User: The target's very first residue, a methionine, lies in the site this nanobody covers. The target is a bacterial polymerase beta nucleotidyltransferase domain-containing protein.

Target: MDIGLSLKQLNRIIEALEQFENIKKAIVFGSRAKGNHKNGSDIDIAVIAEELDFRKICQIGSRLDDLDLPYKVDIVDYNAISNKELKEHIDRVGISLFTRIDTKI

Starting nanobody: QVQLVESGGGLVQPGGSLRLSCVDSRSLSSYFISNWYRQAPGKERELVAALFDENFSAYADSVKGRFTISRDNAKNTVYLQMRDLKPEDTAVYYCNLRVNTRGLPSPWGQGTQVTVSS

Predicted starting complex, target first:
């Protein structure tokens, strides 16, 4: 599966998201997940997180903007999505970048 | 604590193949070993392959098309299949947990040496 991002770009995105301990999962969706993106397409990421509010979403977005990627990264709160069709799209074609696992086990 | 053991390295001629293995000695399927790095003498350690959720993988340009990362969940083992090896691939190879580790990175293992020479 090719979402149009280099290994370095993917790793930088994940490192930035990892800084937010309340994020449990991050999922790429939209055209990049379907494999029909164009050059310069936005990167759409749904996050599943505990205690996520508008301020936290803005902080995540700002951290991703600081990466200075050649693409805009749009963050949505998966649990706040009210549009059923969008949620089904994410569930069906979304590409999971990571799921946080408890390392104490 | 996490203890990662790399194996499968060796001396191989250019064009040859090797398969590296990375085993987590704790043997729990509750976390994911996701990255392979390599370090050549006098150079910085570089990320060469990563495996993400649902078997989505990505590679450095220098190894794309020649290296394949995979995972056997039953054995809690991550593999790096290397084909068409070149002298530039000579390095010590390390695996590590990069994502999904709470708070602390895994300690580096001893690595496994890959030497590609005629």
């Amino acid at each position: 599966m090719d979402i149009g991002l280099s290994l370095k770009q993917l790793n930088r995105i994940i490192e930035a998201l990892e800084q937010f301990e309340n994020i449990k999962k991050a999922i790429v969706f939209g055209s990049r997940a379907k494999g029909n993106h164009k050059n310069g397409s936005d990167i759409d990421i749904a996050v599943i997180a505990e205690e996520l509010d508008f301020r936290k979403i803005c902080q995540i977005g700002s951290r991703l903007d600081d990466l200075d990627l050649p693409y805009k990264v749009d963050i949505v709160d998966y649990n706040a999505i009210s549009n059923k069709e969008l949620k089904e799209h994410i569930d069906r074609v979304g590409i999971s970048l990571f799921t946080r696992i408890d390392t104490k086990i | 604590q996490v203890q990662l053991v790399e194996s499968g390295g060796g001396l191989v001629q250019p064009g040859g193949s090797l398969r590296l293995s990375c085993v987590d000695s704790r043997s729990l399927s509750s976390y994911f070993i996701s990255n392979w790095y390599r370090q050549a003498p006098g150079k910085e350690r570089e990320l060469v392959a990563a495996l993400f959720d649902e078997n989505f993988s990505a590679y450095a340009d220098s190894v794309k098309g020649r290296f394949t990362i995979s995972r056997d969940n039953a054995k809690n083992t991550v593999y790096l299949q290397m084909r068409d090896l070149k002298p530039e691939d000579t390095a010590v190879y390390y695996c590590n947990l990069r994502v999904n580790t709470r708070g602390l990175p895994s300690p580096w293992g001893q690595g496994t040496q890959v030497t590609v020479s005629s």

Where do they meet?

Reply: Numbering each chain sequentially, binder F56 rests on target M1, I3, L10 and I95. Binder L47, F52 and A58 cover a target helix bearing L7, L10, N11 and I14, while binder D53 hydrogen-bonds to S96 and T99 on a target strand. However plausible, all structures and binding effects here are computed, not measured.

User: Binder A58 in CDR2 sits on target L7, and N100 in CDR3 grazes target R100, I101 and T103. Would A58Y/N100S leave binding unaffected?

Reply: No, predicted binding drops sharply, and no reliable pose emerges. Tyrosine may be too bulky beside target L7, but neither edit is isolated. The start remains the running best.

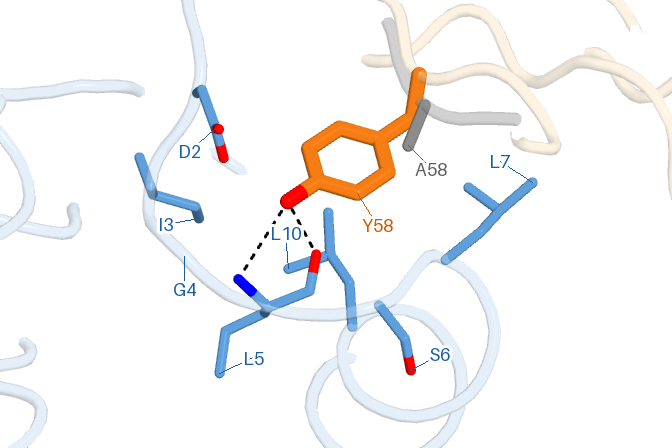
A58Y near target L7 and L10, with the old side chain gray, the new one orange and target residues blue. These views use one predicted model apiece and draw its polar contacts as dashes; the text follows the consensus of the predictions, so the two can differ.

User: In CDR1, Y31 grazes target I101 and I33 has no steady partner; binder N100 and T101 skim target R100 and T103. True or false: Y31R/I33L/N100Y/T101V weakens binding.

Reply: False; predicted binding improves, making this the running best. Binder Y100 hydrogen-bonds to target E18, lies against R100 and pairs its backbone with T99 and I101. Binder V101 meets target I101 and I105, L33 brushes target I14 and L97, and R31 stays free. Binder D53 leaves target S96 and F98. Pairing CDR3 with the target strand plausibly helps, though no single edit can take credit.

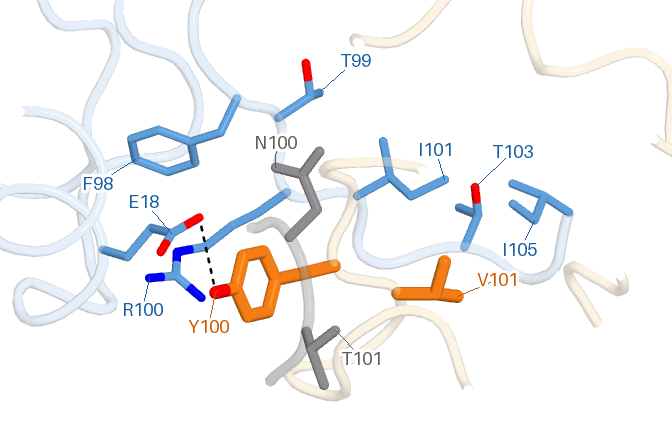
N100Y/T101V beside target E18, T99, R100, I101 and I105.

User: Binder L28 in CDR1 touches target I105, V99 grazes target T99, and Y100 and V101 hold the strand. Is my colleague right that L28A/V99L/Y100T/V101M binds more poorly?

Reply: No, predicted binding is comparable, and the running best stays. The pose shifts: binder A28, T100 and M101 make no lasting contact, but L99 reaches target E15 and Q19, and D53 regains target S96. These gains may offset the losses.

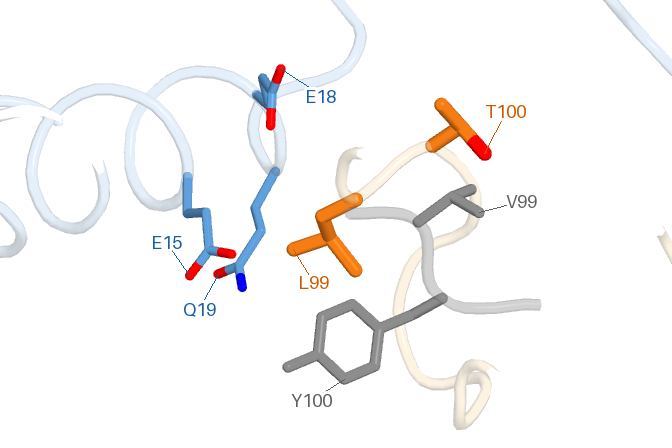
Y100T/V99L near target E15, E18 and Q19, with the old binder laid onto the new pose.

User: Binder F52 covers target L10, I95 and L97, Y59 brushes target L7, L28 meets target I105, and Y100 holds target E18. Would L28F/F52W/Y59F/Y100R leave binding unchanged?

Reply: No, modelled binding falls steeply, without a dependable pose. Tryptophan might crowd the patch between helix and strand, or arginine might repel target R100; both are guesses.

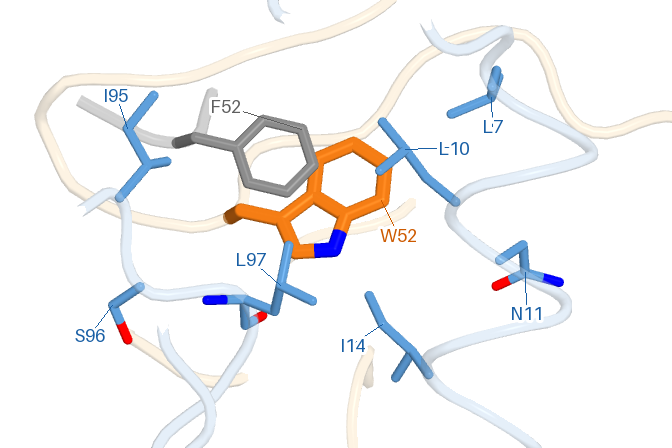
F52W among target L10, I14, I95 and L97.

User: In CDR2, N55 bonds backbone to backbone with target M1, and F56 covers target M1, I3, L10 and I95. True or false: N55G/F56M binds less well.

Reply: True, as predicted here. Binder G55 lets go of target M1, and M56 misses target L10. Glycine may loosen the loop, and methionine may fill the patch less fully than a ring.

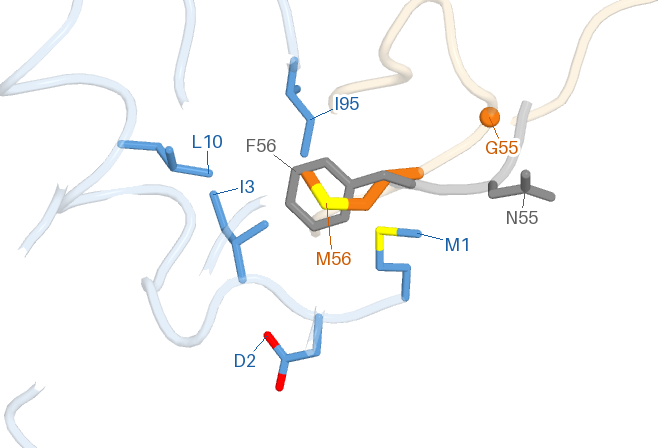
N55G/F56M beside target M1, I3, L10 and I95.

User: Binder L28 touches target I105, while V99, Y100 and V101 follow target T99 to I101. My colleague expects L28I/V99I/Y100S/V101I to bind more poorly. Do you agree?

Reply: Yes, predicted binding is weaker. Binder I28 disengages, the edited CDR3 residues make only glancing contacts, and binder R98 loses its salt bridge to target E18. Serine is probably too small to replace tyrosine in this pose.

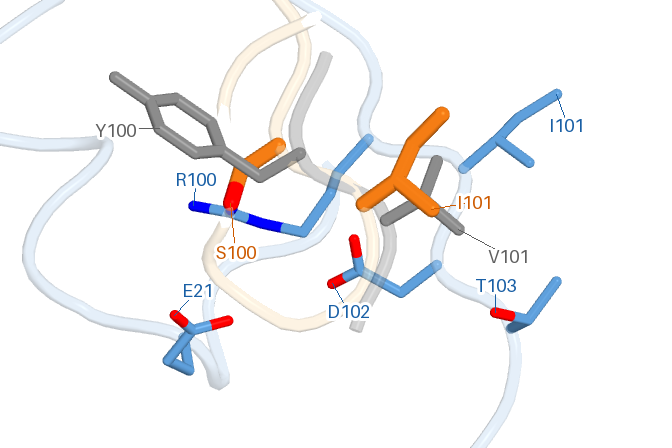
Y100S/V101I near target R100, I101 and T103, with the old binder laid onto the new pose.

User: Binder R98 in CDR3 also hydrogen-bonds to target N11 and leans on I14 and F98, while binder F56 occupies the patch by target M1. Is binding indifferent to F56Y/R98L?

Reply: No, it is predicted to be far weaker, with no trustworthy pose. Leucine cannot supply arginine's charge or hydrogen bonds, although the tyrosine may contribute too.

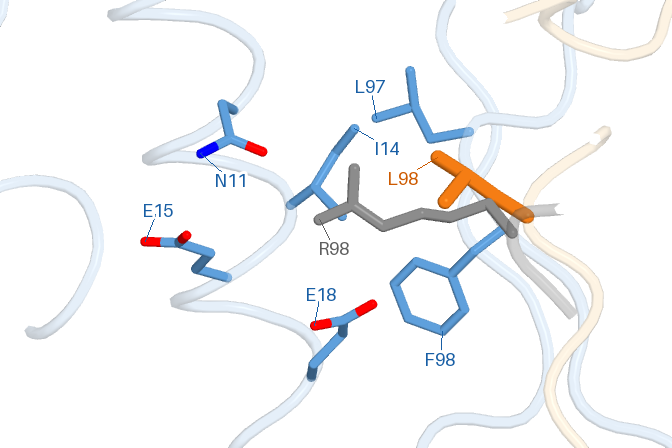
R98L facing target N11, I14, E18 and F98.

User: Binder R26 in CDR1 hydrogen-bonds to the backbone of target I105, and F56 reaches target L10. True or false: R26K/F56Y falls short of the running best.

Reply: True, computed binding declines. Binder K26 loses that bond, Y56 misses target L10, and CDR3 loses some backbone pairing. A hydroxyl may suit the greasy patch poorly. The milder loss suggests that R98L adds damage of its own in the previous step.

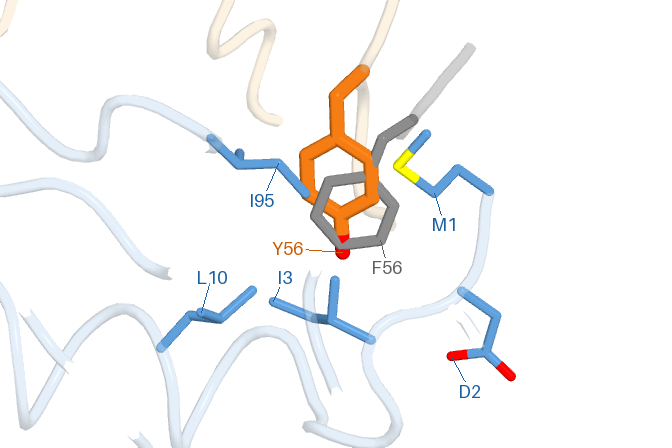
F56Y beside target M1, I3, L10 and I95.

User: Binder L33 brushes target I14 and L97, and N55 holds target M1. Is L33K/N55V a poorer binder, as my colleague thinks?

Reply: Yes, far poorer in the prediction. Binder K33 hydrogen-bonds to target N11 and takes over R98's contact with target I14. Binder V55 detaches, and strand pairing thins. Lysine may intrude on binder R98, bringing like charges together.

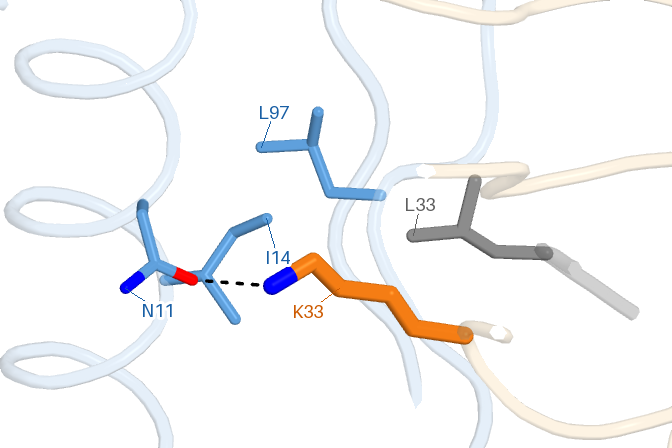
L33K near target N11, I14 and L97.

User: Binder L28 rests on target I105, and R98 spans target N11, I14, E18 and F98. Would L28W/R98Q leave binding intact?

Reply: No, predicted binding plunges, and the pose is uncertain. Glutamine can hydrogen-bond but cannot form a salt bridge. Both replacements of binder R98 point to a need for its charge or reach, though neither comes alone.

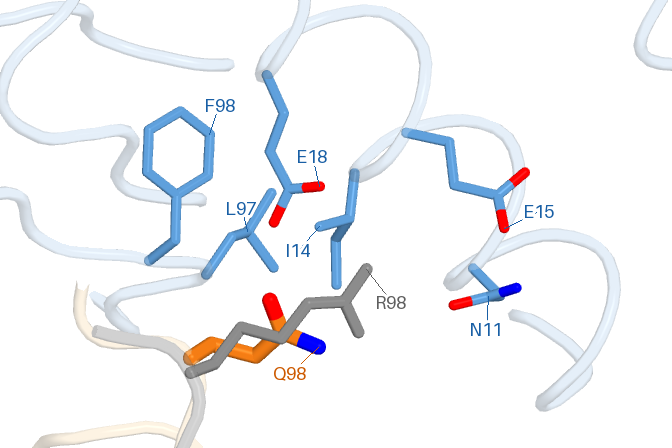
R98Q facing target N11, I14, E18 and F98.

User: Binder L33 lightly touches target I14 and L97, and V101 sits against target I101 and I105. True or false: L33I/V101T binds less well.

Reply: True, modelled binding drops. Binder I33 settles on target S96 and L97, but T101 only skims target I101, T103 and I105. Threonine resembles valine in shape, so its polarity may be the cost beside those isoleucines.

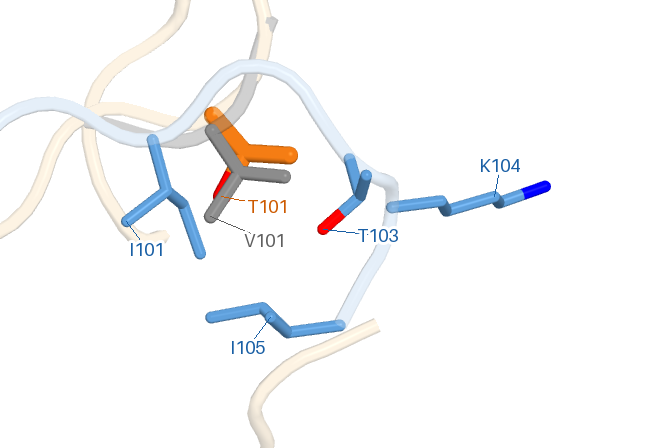
V101T beside target I101, T103 and I105.

User: Binder F32 in CDR1 lies on target T99, and Y100 engages target E18 and the strand. My colleague suspects F32M/Y100L weakens binding. Does it?

Reply: Yes, according to the prediction. Binder M32 moves to target I101. Binder L100 touches target E18 and F98 but lacks the hydrogen bonds to E18 and T99. A flat ring may seat this backbone better than leucine does.

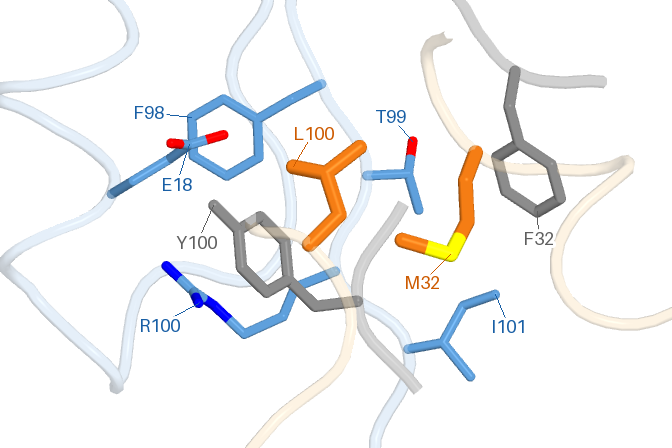
Y100L/F32M near target E18, F98, T99 and I101.

User: Binder A58 contacts target L7, which binder Y59 only grazes. Is it true that A58P/Y59V would leave binding unaffected?

Reply: No, predicted binding rises, and both edits join the running best. Each new residue merely brushes target L7, so contacts do not explain the gain. Proline might stiffen the end of CDR2.

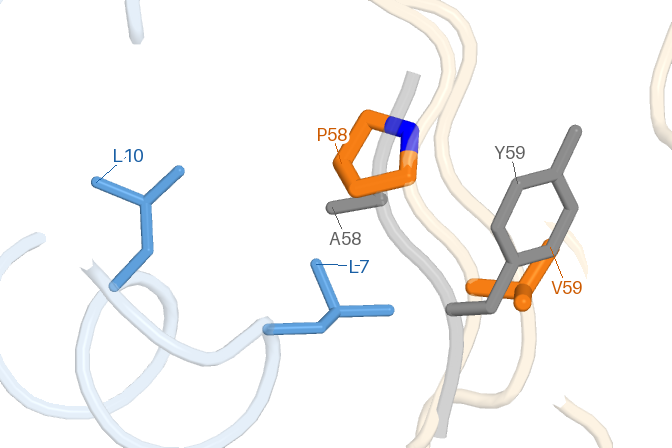
A58P/Y59V beside target L7 and L10.

User: Binder R26 and N55 bond to the backbones of target I105 and M1, respectively. True or false: R26W/N55I no longer matches the running best.

Reply: True, it is predicted to bind less well. Binder W26 leans on target I105 and I55 grazes target M1, both without hydrogen bonds. Binder R98 gains a salt bridge to target E15 but leaves I14 and F98. The lost bonds and packing seem to outweigh the gains.

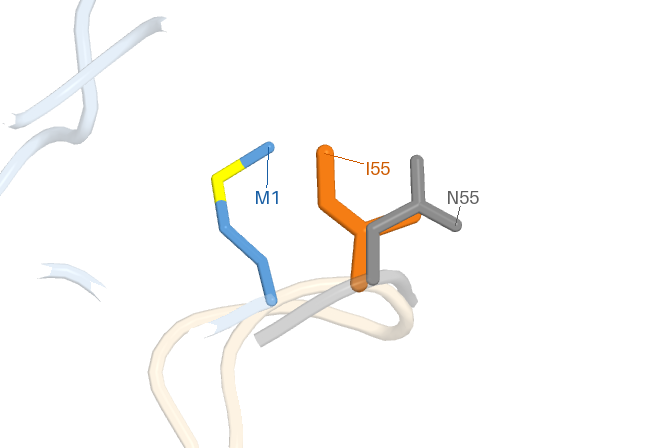
N55I next to target M1.

User: Binder R26 holds target I105, and Y100 now lies against target E18, F98 and R100 while pairing with the strand. Is my colleague right that R26Y/Y100F binds more poorly?

Reply: Yes, computed binding is weaker. Binder F100 keeps those contacts, whereas Y26 finds no steady partner. That hints at position 26, though a cost from the missing hydroxyl remains possible.

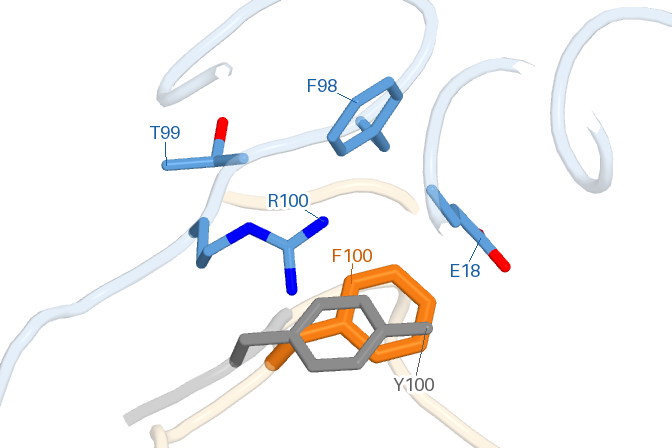
Y100F among target E18, F98, T99 and R100.

User: In CDR3, V99 skims target T99 and S106 has no lasting contact. Would binding stay the same with V99I/S106N?

Reply: No, it is predicted to rise, and this becomes the running best. Binder I99 grazes target T99 and I101, and N106 stays free. Binder R102 gains a salt bridge to target D102 but nears the like-charged K24, and contacts with target I105 disappear. The bridge may help, but the cause is unclear.

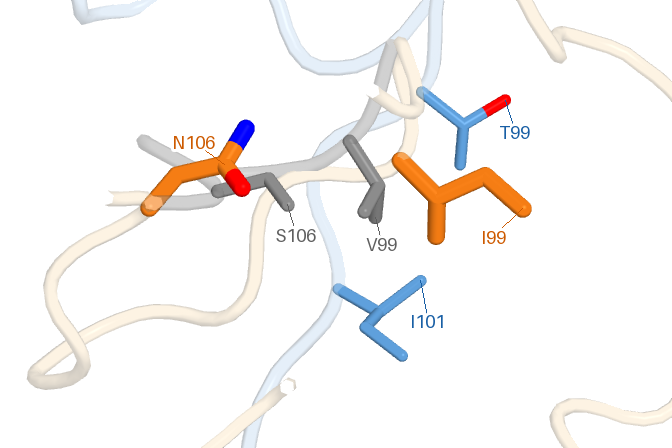
V99I/S106N with target T99 and I101.

User: Binder L33 now rests on target L97 and F98, and R102 holds target D102 and the backbone of I101. True or false: L33Y/R102H binds less well.

Reply: True, predicted binding falls. Binder Y33 spreads along target S96 to T99, hydrogen-bonding to S96, but H102 touches only target T103. The lost salt bridge and backbone bonding probably cost more than tyrosine adds.

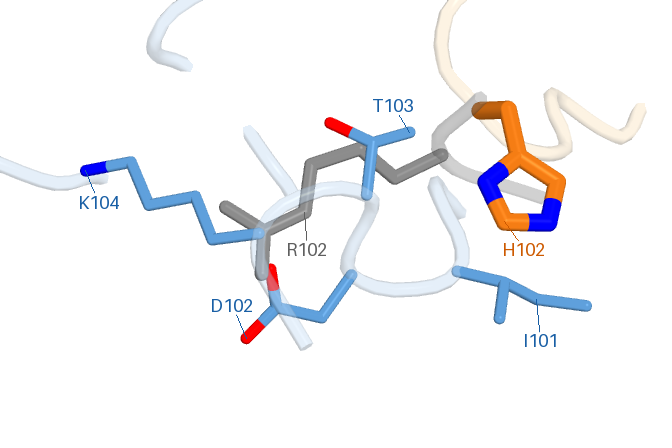
R102H near target I101, D102 and T103.

User: Binder F52 nestles among target L10, I14, I95 and L97, and V59 brushes target L7. My colleague expects weaker binding from F52L/V59I. Is that so?

Reply: Yes, much weaker in the prediction. Binder L52 keeps only target I14, while I59 still just brushes target L7. Leucine appears too small to bridge helix and strand.

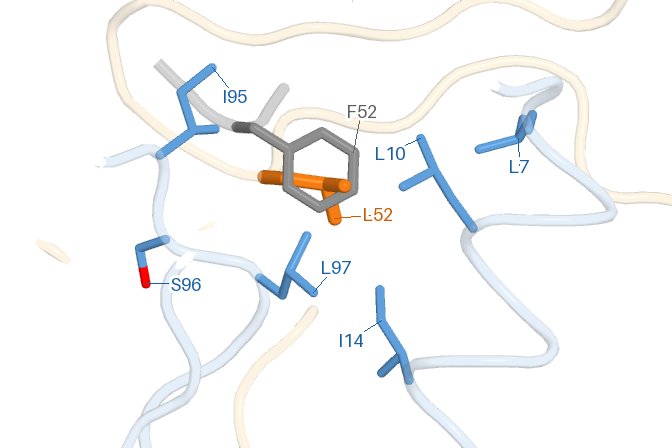
F52L among target L10, I14, I95 and L97.

User: Which design comes out best overall?

Reply: The one carrying Y31R/I33L/A58P/Y59V/V99I/N100Y/T101V/S106N, which has a confidently modelled interface and is predicted to bind far better than the start.

Final nanobody: QVQLVESGGGLVQPGGSLRLSCVDSRSLSSRFLSNWYRQAPGKERELVAALFDENFSPVADSVKGRFTISRDNAKNTVYLQMRDLKPEDTAVYYCNLRIYVRGLPNPWGQGTQVTVSS

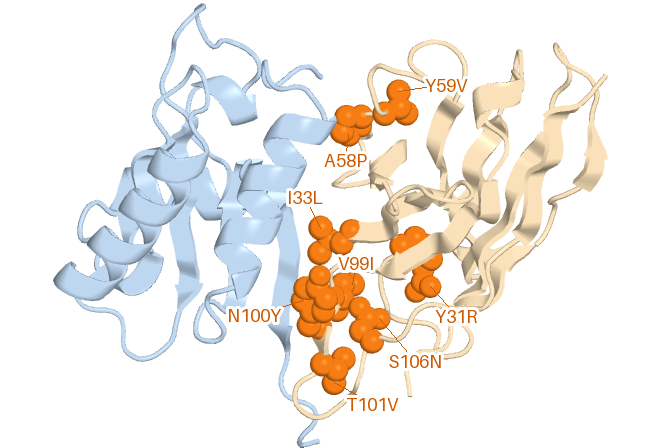
The final complex, with the target pale blue, the binder pale orange and side chains that differ from the start as orange spheres.

User: What does this target want from a binder?

Reply: The predictions favor hydrophobic packing beside a CDR3 paired with the target strand. Phenylalanines at binder 52 and 56 cover the patch around target L10 and I95, flanked by binder L33, L47 and a compact P58, while N55 holds the backbone of target M1.

In CDR3, they favor arginine at 98 for target N11 and E18, tyrosine at 100 between target E18 and the strand, a small nonpolar residue at 101, and arginine at 102 for target D102.

Because the edits come in groups, individual preferences are inferences. With that limit, the predictions argue against resizing binder 52, adding polarity at 56 or 101, placing bulk at 58 or lysine at 33, replacing N55, and removing the charge at 98 or 102.